# Designing a helical minibinder against a PIN family toxin component

A site that mixes large nonpolar side chains with charged ones poses a double problem. A binder must shield the oily surfaces from water while leaving nearby charges either solvated or paired. Here the site belongs to a putative PIN family toxin-antitoxin system toxin component from Candidatus Uhrbacteria, and it spans helices, strands and loops.

The target sequence is: MITAVIDTNVLIDATADLSGYAHQVIALVVEGNVKAVASRRIEDEYRALIAKAADKRARQELDEFFDMVARVRTHERAEARSKDREDQKFLDCASTAGADFIITNDHHLLDLGASGTTKIITPEEFISLSHAAQDPEGKSAWASWVKEIFGK

The starting design, a minibinder of 68 residues in four helices, is: SLEEALAQFFSPADQEALFRVRDYYRQLEREGKSDEEILAALEKSPEKLPSPLQIKFLAWLREKRAAQ

All structures and effects on binding described here are a prediction model's presumably reasonable guesses, and none is a measurement. Each trial mutates the best binder so far, called the working design, and is compared with it.

## Helix 4 and the surrounding contacts

Trial 1 changes L to Q at position 61, in helix 4, where leucine rests against target W145 and I149. The mutation is predicted to be harmless, but brings no gain and is not kept. Glutamine retains W145, gives up I149 and hydrogen bonds to target E148, so a polar contact may compensate for the lost nonpolar one.

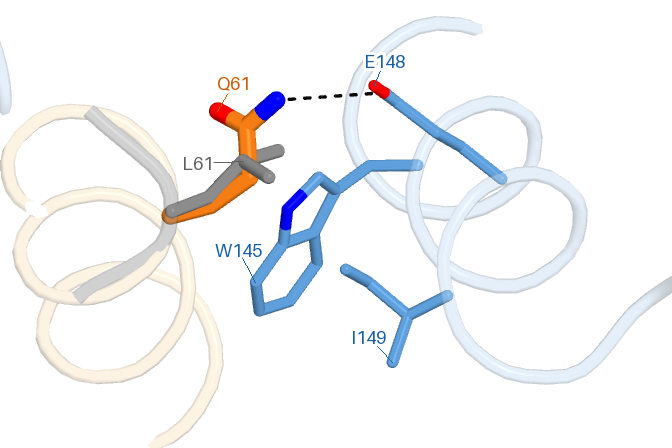
L to Q at position 61, with the old side chain gray, the new one orange, and target W145, E148 and I149 blue. Throughout, dashed lines are the polar contacts of just the one model drawn; the description keeps to bonds found in a majority of the models.

Trial 2 changes K to R at position 56. This helix 4 lysine lies against target D100 and F101 and hydrogen bonds to the backbone of T117. The variant underperforms in silico, and its position on the target is uncertain. Since the charge is preserved, the broader guanidinium group of arginine may be a poorer fit.

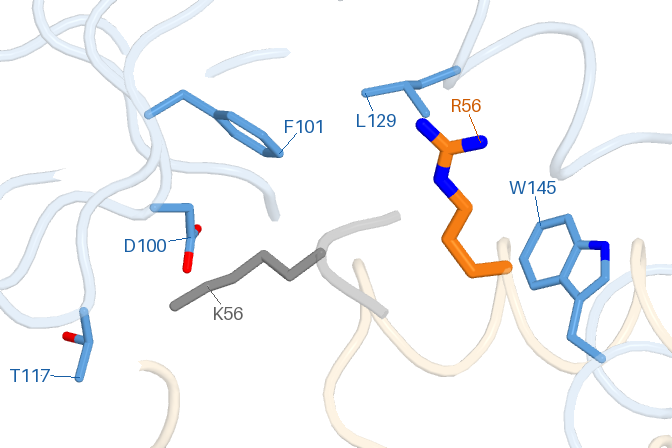
K to R at position 56, with target D100, F101 and T117.

Trial 3 combines L to I at position 2, F to L at position 10 and R to H at position 22. Binder L2, in helix 1, touches target I149 and F150; the loop residue F10 grazes target T117; and R22, in helix 2, meets target F150. The set is predicted to weaken binding. No reliable complex emerges, so poorer coverage of F150 is only a possible explanation.

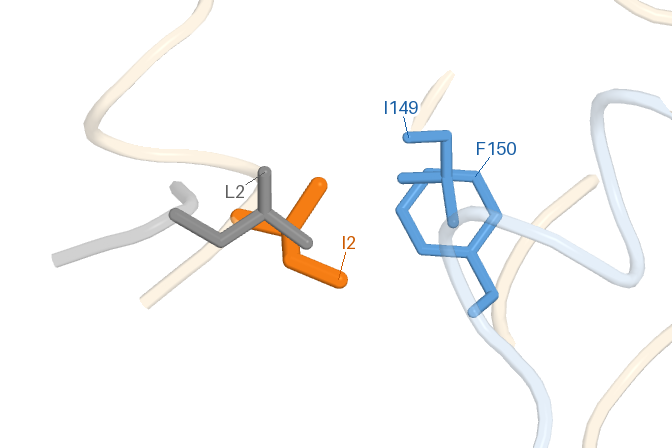
L to I at position 2, with target I149 and F150.

Trial 4 alters the start of helix 4: P to L at position 52, Q to V at position 54 and I to G at position 55. On the target, the proline contacts M1 and I2, the glutamine W142, and the isoleucine I2, F101 and L129. This variant is predicted to bind more weakly and cannot be placed with confidence. Glycine removes a nonpolar side chain and tends to destabilize helices, though any of the mutations could contribute.

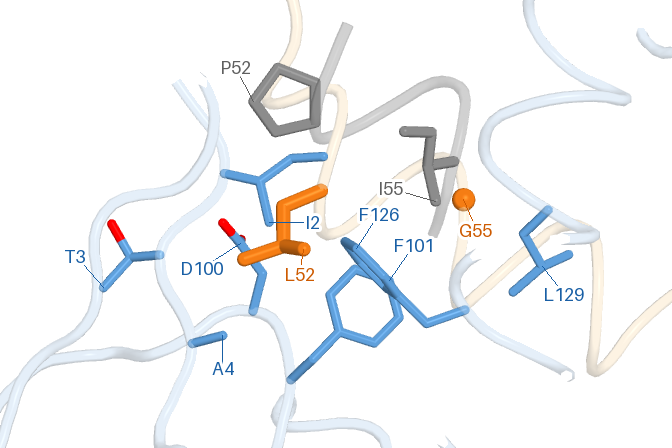
P to L at position 52 and I to G at position 55, with target I2, F101 and L129.

Trial 5 isolates Q to V at position 54, replacing the glutamine beside target W142. This mutation alone is predicted to be harmful. Its new contacts are uncertain, but short, beta-branched valine plausibly lacks the reach of glutamine and suits the helix less well.

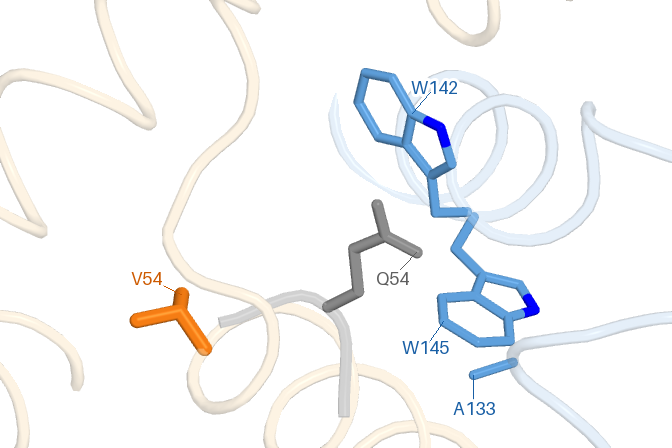
Q to V at position 54, with target A133, W142 and W145.

Trial 6 pairs Y to R at position 25 with P to W at position 52. The helix 2 tyrosine lies across target V146, K147, F150 and G151, while the proline touches target M1 and I2. The pair underperforms in silico, without a dependable binding geometry. Arginine would bring positive charge near target K147, and tryptophan may be too bulky for the proline's place.

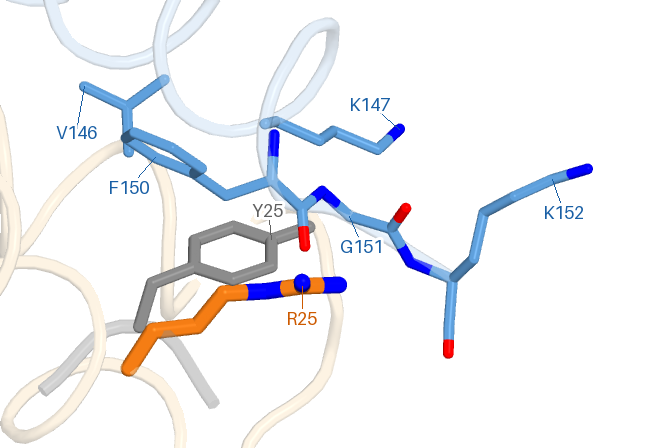
Y to R at position 25, with target V146, K147, F150 and G151.

Trial 7 makes F to I at position 9, in helix 1, and L to A at position 61. The phenylalanine contacts target K119, and the leucine target W145 and I149. Weaker binding is predicted, and the arrangement of the complex is unresolved. Both replacements are smaller and may bury less surface, but their effects cannot be separated.

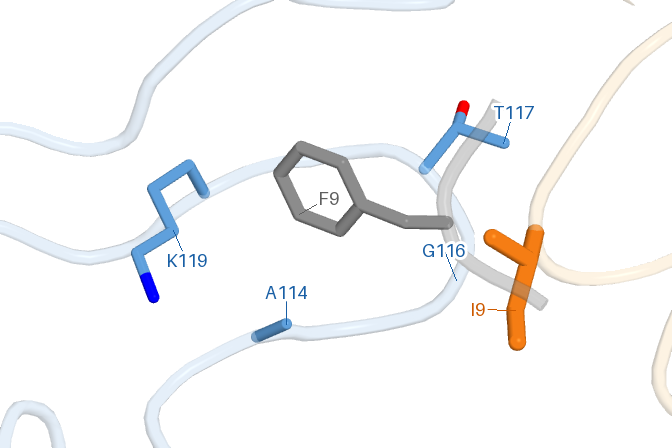
F to I at position 9, with target T117 and K119.

Trial 8 changes Y to H at position 25, K to R at position 48 and P to L at position 52. The tyrosine covers the patch around target F150, the loop lysine leans on target W142, and the proline meets target M1 and I2. Together the mutations are predicted to be harmful. There are no trustworthy new contacts to explain why, although histidine offers less nonpolar surface than tyrosine.

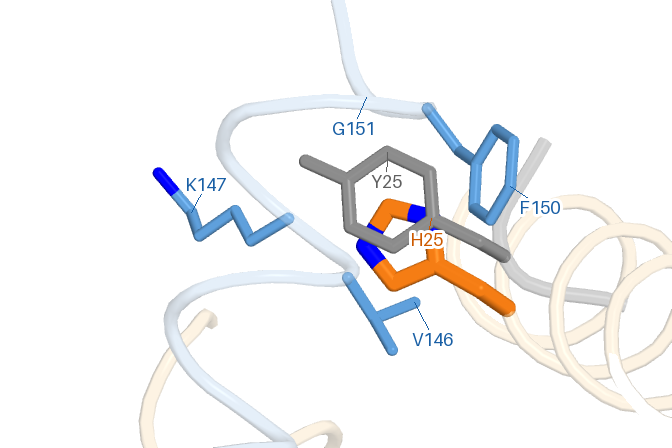
Y to H at position 25, with target V146, K147, F150 and G151.

Trial 9 introduces F to D at position 57 and L to R at position 61. Both original helix 4 residues touch target W145 and I149, and the phenylalanine also reaches V146. The variant underperforms in silico and finds no convincing placement. A likely reason is the cost of stripping water from charged groups against a hydrophobic surface.

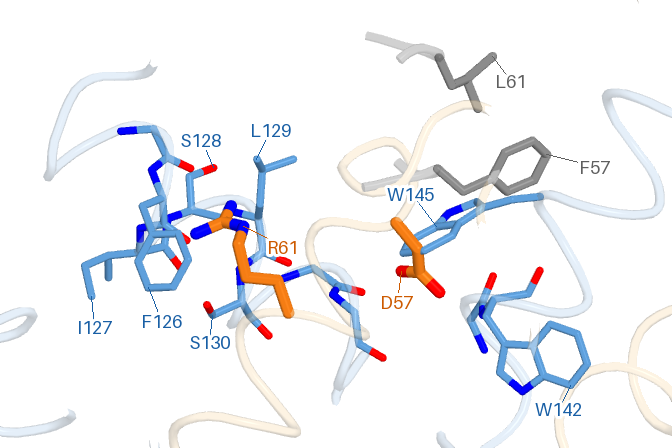
F to D at position 57 and L to R at position 61, with target L129, W142 and W145.

## Helices 3 and 4 along the target's helices

Trial 10, still made on the starting design, combines L to N at position 39 with L to Q at position 61. The first leucine, in helix 3, touches target A143, and the second touches target W145 and I149. The pair is predicted to strengthen binding greatly and becomes the working design.

Binder N39 keeps the A143 contact and hydrogen bonds to target K147, while Q61 touches target I149 and hydrogen bonds to its backbone. Binder L18 and V21 replace L2 and L6 against target F150, and L18 also reaches W145. Because Q61 alone makes little difference, N39 appears to matter, either by itself or together with Q61. Its amide plausibly gives the target lysine a polar partner that leucine cannot.

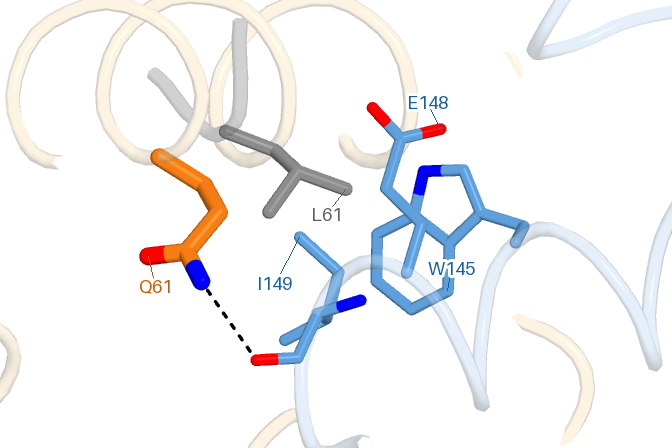
L to Q at position 61, with target W145, E148 and I149.

Trial 11 changes I to L at position 55, where isoleucine now sits among target I2, F101, L129, S130 and A133. The variant is predicted to bind much more weakly. Of those partners, leucine keeps only I2 and F101. The two side chains are isomers, which suggests that shape matters in this binding geometry.

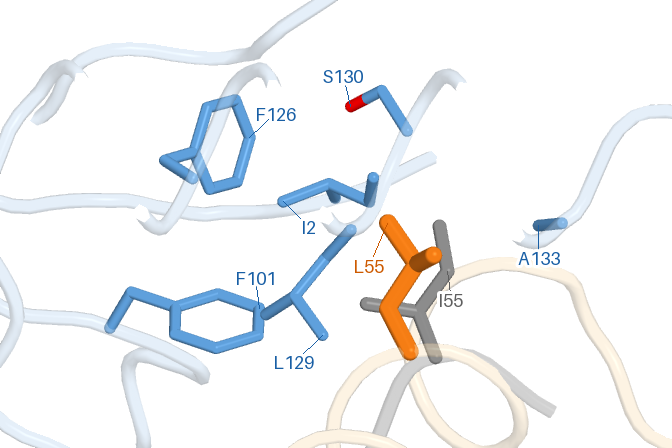
I to L at position 55, with target I2, F101, L129, S130 and A133.

Trial 12 changes the same isoleucine, with the same neighbors, by I to V at position 55. It underperforms in silico by a wide margin. Valine likewise contacts only target I2 and F101, and binder L18 and V21 lose target F150. Valine preserves beta-branching but is one carbon smaller, probably too short to span the pocket.

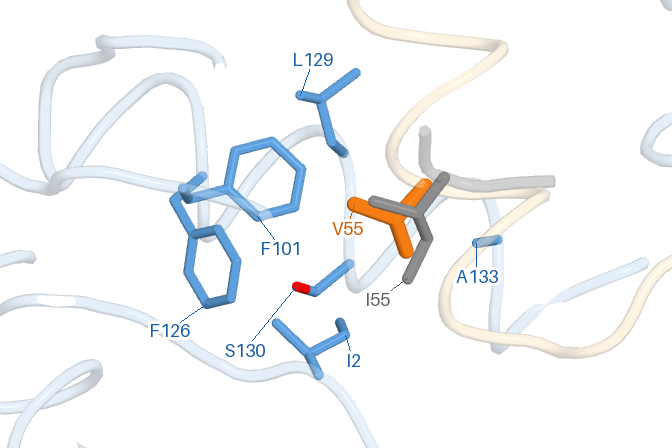
I to V at position 55, with target I2, F101, L129, S130 and A133.

## The connecting loop and its flanking helices

Trial 13 makes L to Q at position 49 and S to A at position 51, in the loop before helix 4. The leucine touches target W142 and W145, and the serine hydrogen bonds to target Q134. Predicted binding is about unchanged, and the working design stays. The new glutamine only brushes target N33 and Q134, and alanine has no lasting partner. The binder shifts, however, bringing its F10 onto target W145 and its L42 onto target K147, which may offset the losses.

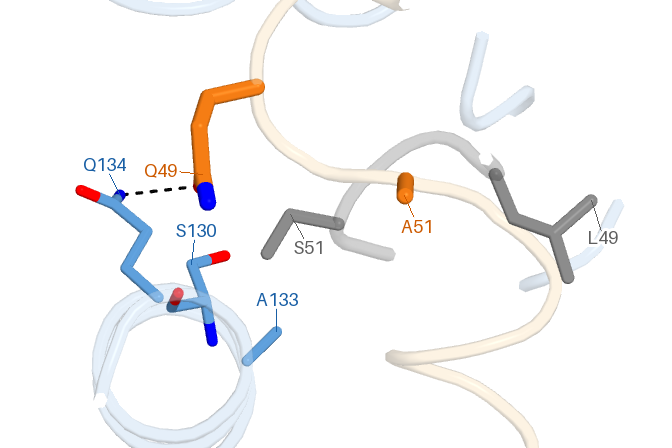
L to Q at position 49 and S to A at position 51, with target S130, A133 and Q134.

Trial 14 combines E to M at position 43, P to D at position 52 and Q to V at position 61. The helix 3 glutamate touches target S140 and hydrogen bonds to the backbone of W142 and A143. The proline contacts target M1 and I2, and the glutamine bonds to the backbone of target I149. The combination is predicted to be very harmful. In a shifted complex, aspartate keeps the proline's partners, methionine skims S140 and W142, and valine meets W145. Neither nonpolar replacement can make the former side-chain hydrogen bonds, which may account for the loss.

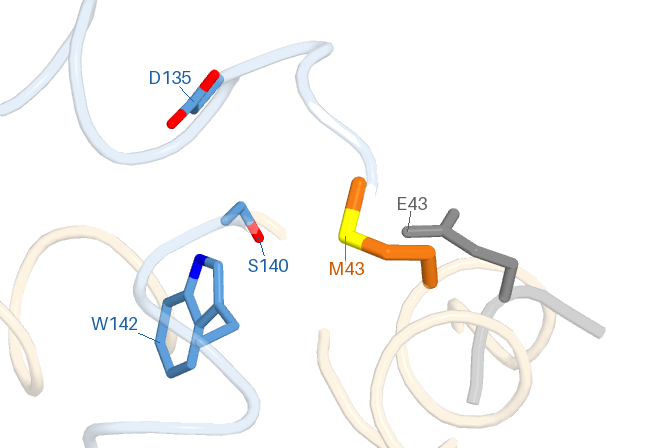
E to M at position 43, with target D135, S140 and W142.

Trial 15 changes A to L at position 59, where a small helix 4 side chain fits against target F101, K119 and L129. This is predicted to weaken binding sharply. Leucine gains target I121 and E125 but loses F101, the binder moves, and its N39 no longer bonds to target K147. The extra bulk seems to push the partners out of register.

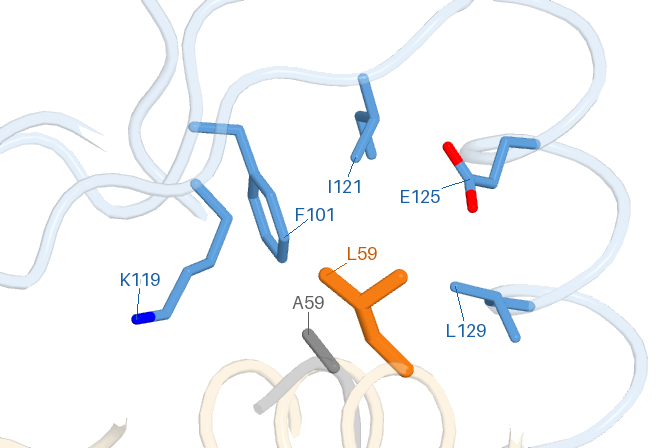
A to L at position 59, with target F101, K119, I121, E125 and L129.

Trial 16 brings together P to D at position 50, Q to M at position 54 and I to L at position 55. The loop proline has no persistent target contact. The glutamine touches target A133, W142 and W145, with a backbone hydrogen bond to W145, and the isoleucine occupies the pocket around target F101 and L129. The variant outperforms the working design in silico, and all three mutations are carried forward.

The binder shifts, with D50 still lacking a steady partner. Its M54 lies along target A133, G138, K139 and W142, and its L55 reaches target I2, F101, F126, L129 and S130. Methionine, unlike valine, keeps a long and flexible reach. Leucine at 55 is strongly disfavored alone, so the accompanying mutations probably change how it enters the pocket, but no single one can be credited.

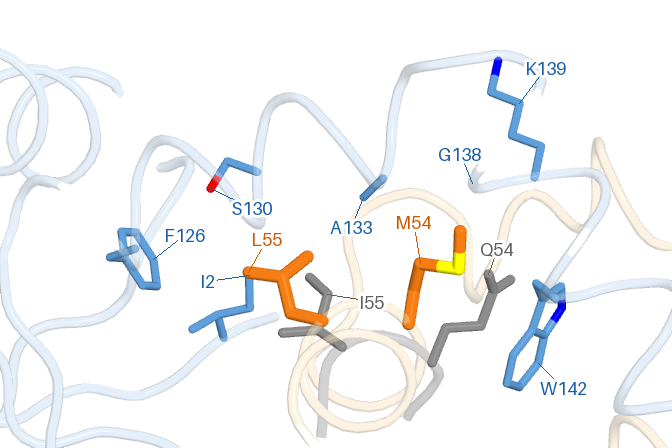
I to L at position 55 and Q to M at position 54, with target I2, F126, S130, A133, K139 and W142.

Trial 17 changes K to P at position 48, a loop site that by now has no stable contact with the target. The variant is predicted to bind more tightly and is kept. Proline settles against target A133 and Q134, and the backbone of binder S45 gains a hydrogen bond to target W142. The ring may both add contact surface and stiffen the loop in a suitable shape.

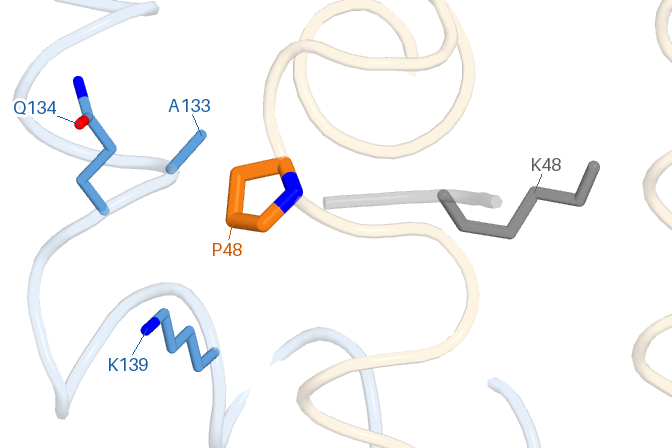
K to P at position 48, with target A133, Q134 and K139.

## The interface as a whole

The best design overall is that of trial 17, which carries N39, P48, D50, M54, L55 and Q61. It far outperforms the starting design in silico, and its interface is predicted with confidence.

Its sequence is: SLEEALAQFFSPADQEALFRVRDYYRQLEREGKSDEEINAALEKSPEPLDSPLMLKFLAWQREKRAAQ

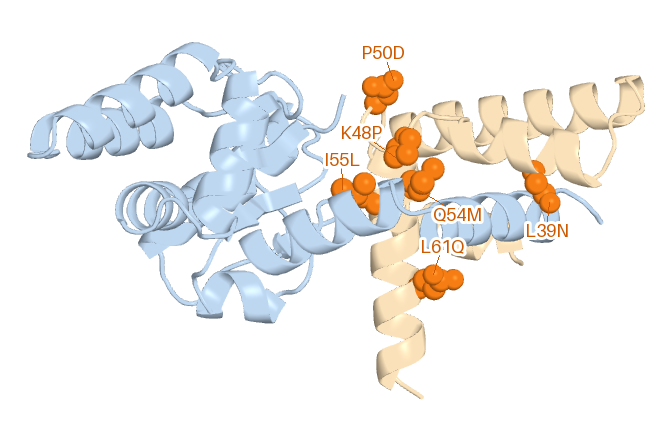
The final complex, with the target pale blue, the binder pale orange and side chains that differ from the start as orange spheres.

The predictions favor nonpolar coverage of two target surfaces. Binder F10, L18, V21, Y25, L42 and F57 cover the helix bearing target W142, W145, V146 and F150. A long, flexible side chain at binder position 54 spans target A133 and W142, while a large aliphatic one at 55 fills the pocket of target I2, F101 and L129. Whether isoleucine or leucine fits there appears to depend on its neighbors. Position 59 is best kept small, and proline suits the loop at 48.

Around these surfaces, the favored design pairs polar groups: binder N39 with target K147, K56 with target D100 and the T117 backbone, and R62 with target E125 and S128. Glutamine is accepted at 61. The predictions argue against valine at 54 or 55, arginine at 56 and leucine at 59. Less firmly, because the evidence comes from combined mutations, they also discourage replacing the aromatic rings at 25 and 57 with charges, or exchanging the polar side chains at 43 and 61 for nonpolar ones.